The target is a cupin domain-containing protein from Actinomycetota, with the sequence: MGYSKVNVHDLEPAGPGGVVRFVRRELDLLAFGINWFEIPPNADGHAHNEQDSGQEEVNVIVRGSGTYVIEGEEVPIREGDVFRFDPETTRGPKAGPEGLTMVAVGAPRGSYEPRGPY

The starting binder is a nanobody, numbered sequentially along its chain: QLQLVESGGGLVQAGGSMRLSCAASGSDYFYVDGWHRQAPGKQRELVAAILGNAPSYDDSVKGRFTISRDNTKNTVYLQMNSLKVEDTAVYYCARYVVSAITDKTYWGQGTQVTVSS

Backbone model:
């Protein structure tokens, strides 16, 4: 049929430390990127941006708490927060004592055409 | 372009210590740094990894090896103590860069560690 499904908890954790589960690759998506991240308790991640890739990125906070450092400003993180980043915006998450679970979604800026006021 | 250069390998007696260094240059991305090793005739295996200040270790090296990072030098270290002959391998540093769309591992050239009995 015209669909595929995966439960992220059934995916093998990838990369050193098991930080990521590759959702885009598992579903064979071609329209955008999406991955599931499990950041360990108190991890002080490096700041980064997507300027070289040109990707607009959204991070959805699924669980946990922490602080995003965005262009040097500390912004609190709590469950349910959704962050949108321009490609050039430098940001880095710091996980709180419970760790931080987030979904990252990205695509080239301009690749989506809104179909109305929503 | 991101480049990784290992140093510090060589010959050491069993029970001894050695420190490996991995200097990184290039663009900053969200990443996990790690050390892998490959013994003759075996698959390359993850030894230790660090995300920010959060290290993790393979059970075979826990308590003997310590991974650390100096952000001012963009350098990752692997302190190896109580070395065993079984630790003999080529050691590779790696930077795993990941985002919504990026999934790439950058590898160093490798440095030989030989532990003699």
């Amino acid at each position: 049929m015209g669909y595929s499904k995966v439960n992220v908890h059934d995916l093998e954790p990838a990369g050193p430390g098991g930080v990521v589960r590759f959702v885009r690759r598992e579903l064979d998506l071609l329209a955008f990127g999406i991955n599931w991240f499990e950041i360990p308790p108190n991890a002080d991640g490096h700041a980064h941006n997507e300027q070289d890739s040109g990707q607009e990125e959204v991070n959805v906070i699924v669980r946990g708490s922490g602080t995003y450092v965005i262009e040097g400003e500390e912004v609190p993180i709590r469950e349910g927060d959704v962050f949108r980043f321009d490609p050039e915006t430098t940001r880095g998450p710091k996980a709180g004592p419970e760790g931080l679970t987030m979904v990252a979604v990205g695509a080239p800026r301009g690749s989506y055409e809104p179909r109305g006021p929503y | 372009q991101l480049q990784l250069v290992e140093s510090g390998g060589g010959l050491v007696q069993a029970g001894g210590s050695m420190r490996l260094s991995c200097a990184a240059s290039g663009s900053d991305y969200f990443y996990v740094d790690g050390w892998h090793r490959q013994a003759p005739g075996k698959q390359r295996e993850l030894v230790a990894a660090i995300l920010g200040n959060a290290p993790s270790y393979d059970d075979s090296v826990k308590g003997r090896f310590t991974i650390s990072r100096d952000n001012t030098k963009n350098t990752v270290y692997l302190q190896m103590n109580s070395l065993k002959v079984e630790d003999t391998a080529v050691y590779y540093c790696a930077r795993y860069v990941v985002s919504a769309i990026t999934d790439k591992t950058y590898w160093g050239q490798g440095t030989q560690v030989t532990v003699s009995s």

All structures and outcomes described here are computational predictions, and none has been tested by experiment.

## Mutant 1: A100->Y

Modeling suggests that, upon A100->Y in CDR3, the binder loses much of its affinity for the target. The backbone of A100 hydrogen-bonds to target I34, N35 and E57, while its methyl group fits against target E57, A104 and V105. With tyrosine, the binder can no longer be placed reliably, probably because the ring cannot fit where the backbone approaches so closely. The starting binder remains the working design.

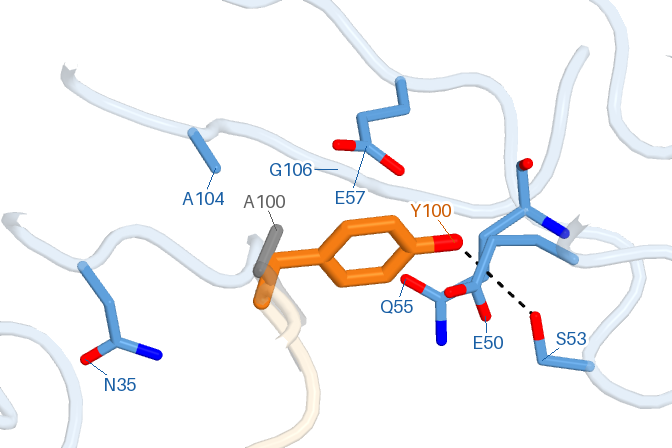
A100->Y near target N35, Q55, E57 and A104, with the old side chain in gray, the new one in orange and target residues in blue. Dashes in these pictures mark polar contacts in a single prediction; some don't hold up in repeat predictions, and the text doesn't count them.

## Mutant 2: V32->T

In predicted binding, the CDR1 mutant V32->T is impaired. V32 rests against P16 in a target loop, whereas the mutant has no well-defined binding mode. Threonine is nearly the same shape as valine, so the likely cost is a hydroxyl group where the proline ring favors a nonpolar partner.

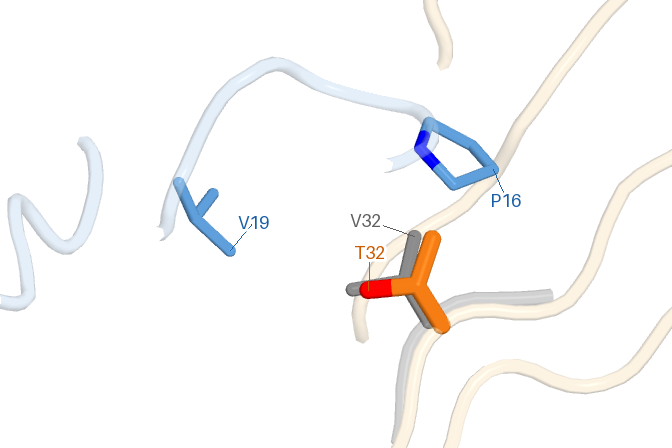
V32->T beside target P16 and V19.

## Mutant 3: S27->D

For S27->D in CDR1, we expect binding on par with the working design's. S27 only grazes target D52. The aspartate brings a like charge near that residue, and binder V98 loses contact with target V20, yet neither change seems costly. Position 27 may be exposed enough for water to screen the repulsion. The serine is kept.

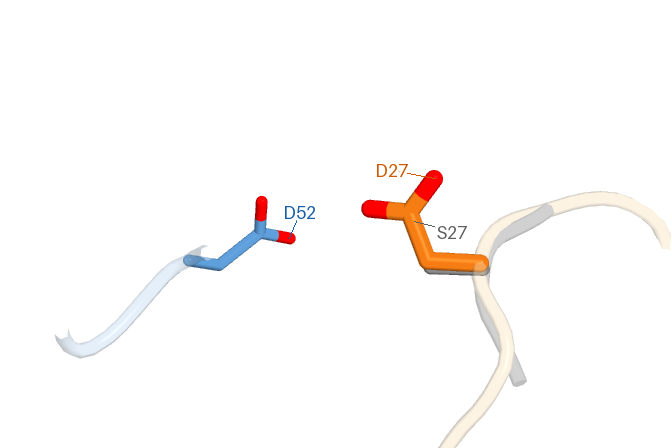
S27->D beside target D52.

## Mutant 4: Y31->L

In this binder, Y31->L in CDR1 is predicted to make little difference to binding. Y31 lies against target H46, while leucine makes only glancing contact with target V19, F37 and H46. Nearby, binder Y29 gains packing against target H48 and N49, which may offset the loss of the ring. The mutation is not carried forward.

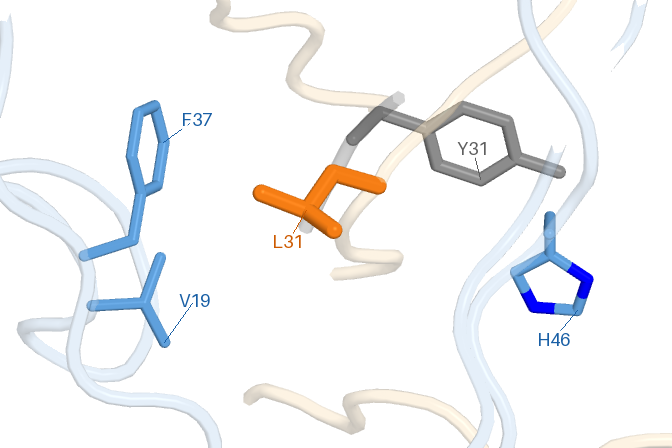
Y31->L with target V19, F37 and H46.

## Mutant 5: S99->N

Modeling suggests that the binder gains affinity upon S99->N in CDR3. Both residues hydrogen-bond to target E50 and, through the backbone, to target N35, but the longer asparagine also packs against E50, as binder Y29 now does. This closer fit around the glutamate appears to outweigh the loss of binder V98's contact with target V20 and of binder A100's hydrogen bond to target E57. The mutant becomes the working design.

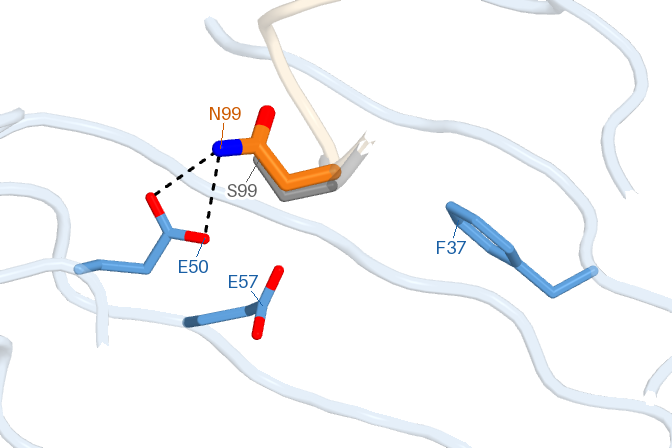
S99->N with target F37, E50 and E57.

## Mutant 6: D28->N

Predicted binding of the CDR1 mutant D28->N is essentially unchanged. Aspartate and asparagine make the same main-chain hydrogen bond to the backbone of target N49. That bond does not involve the side chain, which may be why removing the charge matters so little. D28 stays.

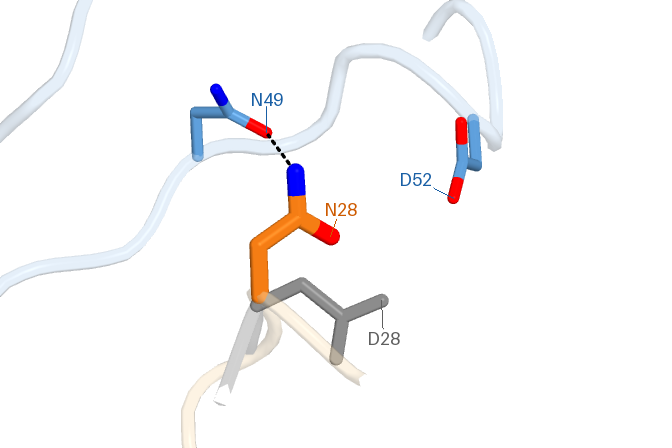
D28->N near target N49 and D52.

## Mutant 7: G52->D

For G52->D in CDR2, we expect binding far weaker than the working design's. G52 lies just within reach of target D44, and with aspartate in its place no dependable complex is obtained. Plausibly, the added side chain both crowds this target loop and repels D44. The CDR2 turn may also need a backbone conformation that only glycine adopts easily.

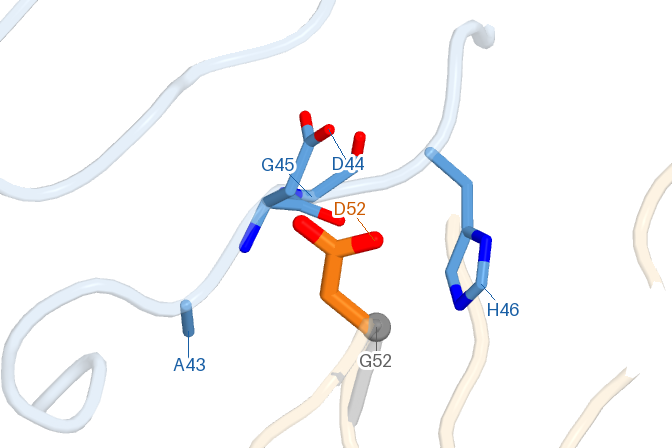
G52->D, with the mutant laid onto the working design's pose, near target A43, D44, G45 and H46.

## Mutant 8: L51->E

In this binder, L51->E in CDR2 sharply reduces predicted binding. L51 sits against the nonpolar side chains of target V19 and P40, whereas the mutant finds no convincing position on the target. A carboxylate in this patch would have to shed water without gaining a charged partner, which probably accounts for the loss.

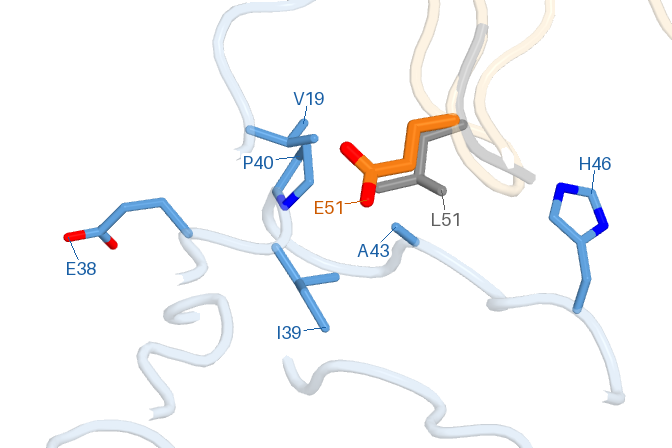
L51->E, with the mutant laid onto the working design's pose, near target V19, I39, P40 and A43.

## Mutant 9: Y29->G

Modeling suggests that, upon Y29->G in CDR1, the binder gains affinity. The tyrosine's packing against target E50 disappears, and G29 instead forms a main-chain hydrogen bond with the backbone of target N49, taking over from binder D28. The flexibility of glycine may let CDR1 settle against this target loop more comfortably than the ring allows. G29 joins N99 in the working design.

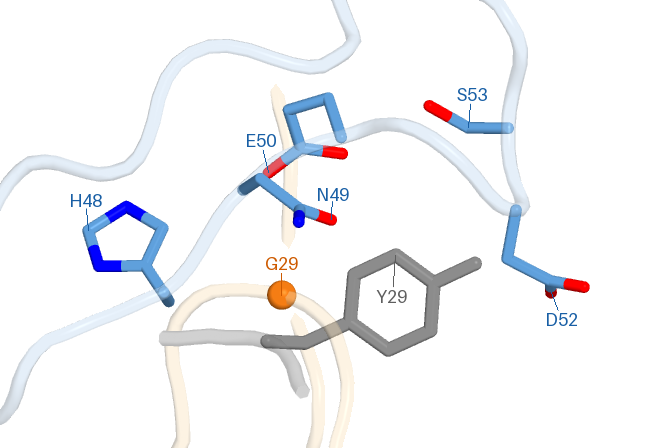
Y29->G with target H48, N49, E50 and D52.

## Mutant 10: D28->S

In terms of computed binding, the D28->S mutant is about unchanged. Binder D28 now leans on target D52 and hydrogen-bonds to its backbone, at the price of bringing like charges together. Serine merely brushes target H48. The lost contacts and the relieved repulsion may roughly cancel, and the mutation is not adopted.

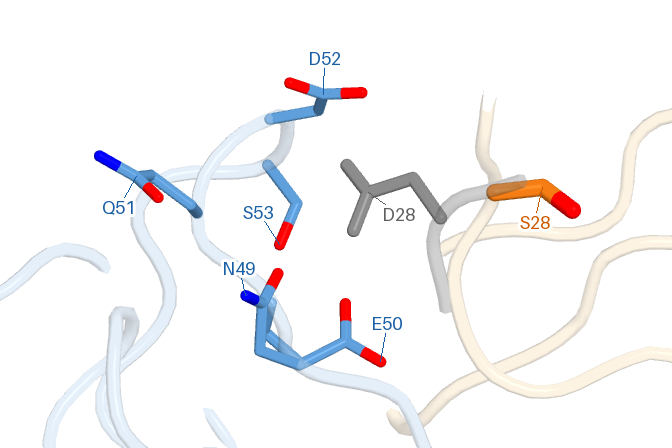
D28->S beside the target loop from N49 to S53.

## Mutant 11: D28->K

For D28->K, we expect binding comparable to the working design's. Although the charge is reversed, lysine forms no salt bridge with target D52, and exchanges the aspartate's contacts there for a backbone hydrogen bond with target N49. Elsewhere, binder N53 gains packing against target D44, while binder V32 and I101 part from target V19 and G33, respectively. Charge at position 28 seems unimportant, and D28 is retained.

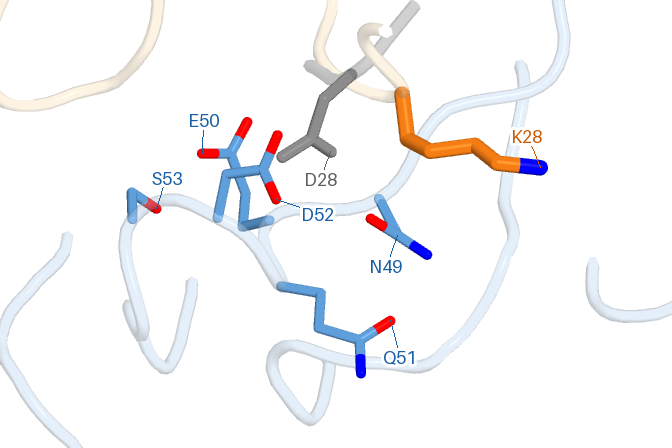
D28->K beside target N49, E50, Q51, D52 and S53.

## Mutant 12: A54->L

In this binder, A54->L in CDR2 is predicted to reduce binding. Alanine fits against target P40 and A43, but leucine keeps only A43. Binder L51 also gains contact with target A43, yet both it and binder V32 lose target V19, and framework residue L46 loses target P16. The larger side chain seems to lever the binder away from this nonpolar surface.

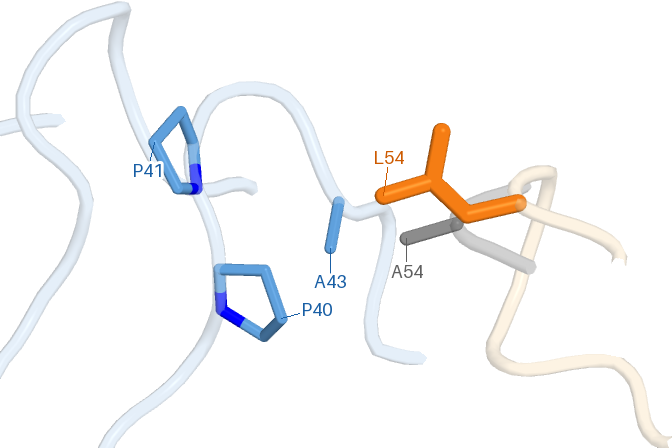
A54->L with target P40, P41 and A43.

## Mutant 13: G29->L

Modeling suggests that the binder loses affinity upon G29->L. The glycine's backbone hydrogen bond with target N49 gives way to a marginal contact. Binder V32 also loses target V19, although binder V98 regains target V20. Since both leucine and tyrosine fare worse than glycine, backbone freedom probably matters more here than side-chain packing.

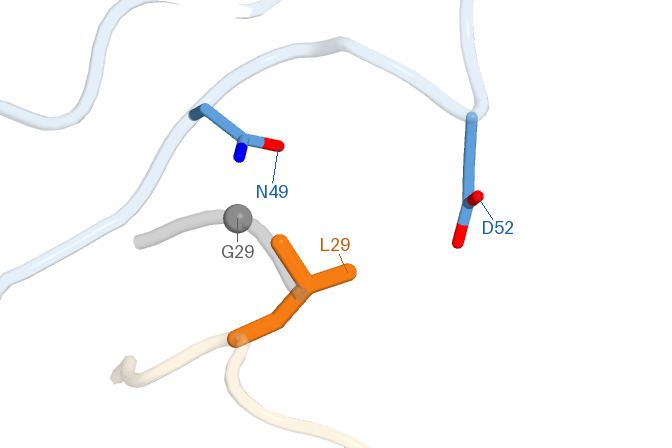
G29->L, with the working design laid onto the mutant's pose, near target N49 and D52.

## Mutant 14: A49->R

In predicted binding, the CDR2 mutant A49->R is severely impaired. A49 nestles against target P16, whereas arginine finds no consistent partner on the target. Binder V32 and L51 both lose target V19, and binder A54 loses target P40. A long, charged side chain probably cannot occupy the alanine's space and so disturbs the surrounding interface.

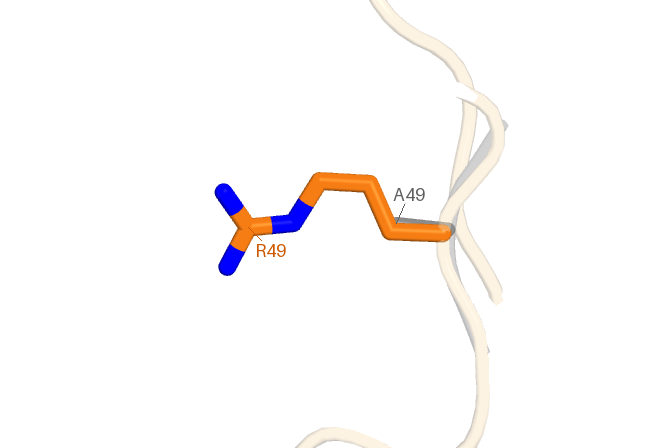
A49->R, with the working design laid onto the mutant's pose and no target residue close enough to be drawn.

## Mutant 15: N53->T

For N53->T in CDR2, we expect weaker binding than the working design's. N53 hydrogen-bonds to the backbone of target N42 and D44. Threonine keeps the bond to D44 and packs against it, but the N42 bond is lost, as is binder V32's contact with target V19. The shorter, branched side chain apparently cannot span this loop as the amide does.

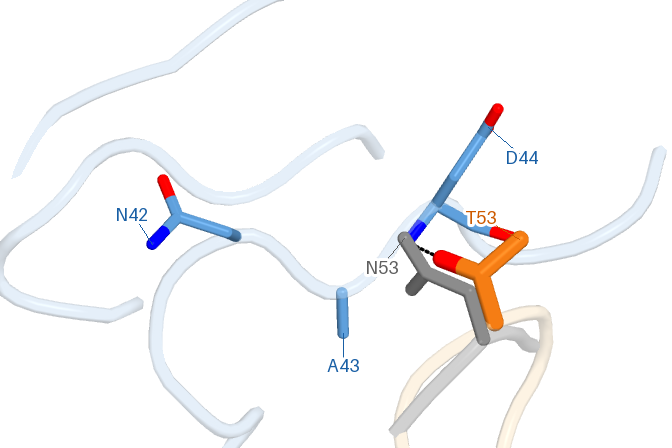
N53->T with target N42, A43 and D44.

## Mutant 16: Y96->F

In this binder, Y96->F in CDR3 greatly boosts predicted binding. Y96 contacts target G15 and P16, and phenylalanine keeps both while also reaching target V20 and F22. Binder V98 regains target V20, though binder L51 loses target V19. Without its hydroxyl group, the ring can presumably seat itself more fully in this hydrophobic patch. The mutation is carried into the working design.

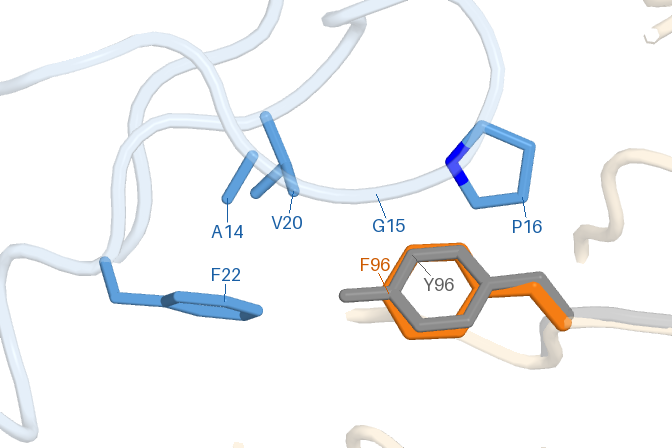
Y96->F with target G15, P16, V20 and F22.

## Mutant 17: D28->S alongside F96

Modeling suggests that, upon D28->S in the updated working design, the binder retains its affinity. D28 packs against target N49 and D52 and bonds to the backbone of D52, despite their like charges. Serine instead hydrogen-bonds to D52 and, through its main chain, to N49. One set of polar contacts appears to be worth about as much as the other, so D28 remains.

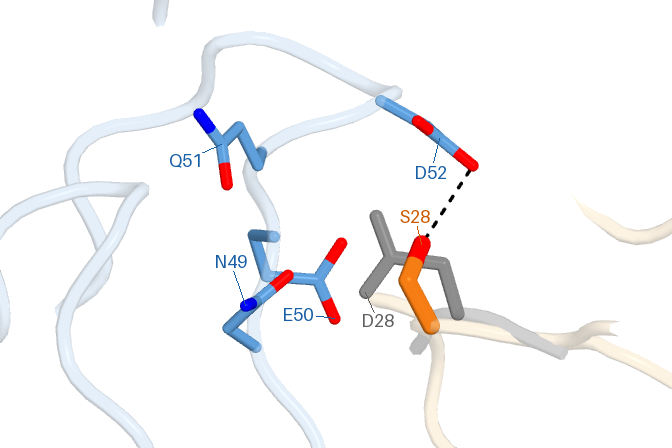
D28->S with target N49, E50, Q51 and D52.

## What the predictions favor

The best design of the series combines Y29->G, Y96->F and S99->N. Its interface is modeled with confidence, and it is predicted to bind far better than the starting binder.

Its sequence is: QLQLVESGGGLVQAGGSMRLSCAASGSDGFYVDGWHRQAPGKQRELVAAILGNAPSYDDSVKGRFTISRDNTKNTVYLQMNSLKVEDTAVYYCARFVVNAITDKTYWGQGTQVTVSS

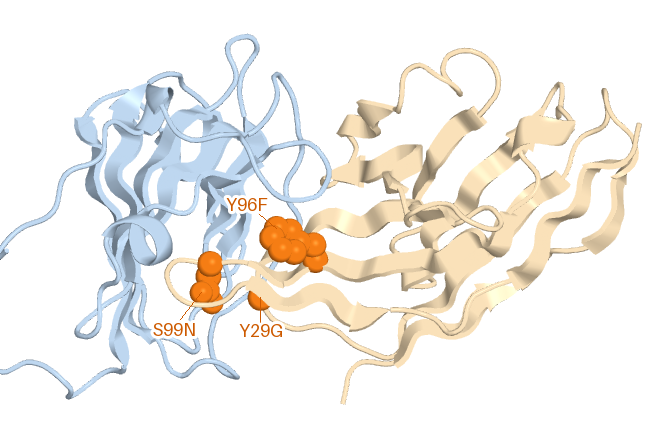
The final complex, with the target in pale blue, the binder in pale orange and the side chains that differ from the start as orange spheres.

Against the target surface formed by G15, P16, V19, V20, F22, F37 and P40, the predictions favor nonpolar side chains of well-matched size. On the binder, this means phenylalanine rather than tyrosine at 96, valine at 32, leucine at 51, and a small residue such as alanine at 49 and 54. Binder F30, L46 and V98 also pack here, although no mutation tests them.

Along the target's polar segments, the predictions favor close approach and hydrogen bonding. Binder positions 29 and 52 are best served by glycine, and position 100 by a small residue whose backbone can pair with target I34 and N35. Asparagine suits position 53, where it bridges the backbone of target N42 and D44, and position 99, where it engages target E50. Binder positions 27, 28 and 31 tolerate the substitutions tried but gain nothing from them.

The changes to avoid, according to the predictions, are added bulk at binder positions 29, 54 and 100, a hydroxyl group at 32 or 96, and charged side chains at 49, 51 or 52.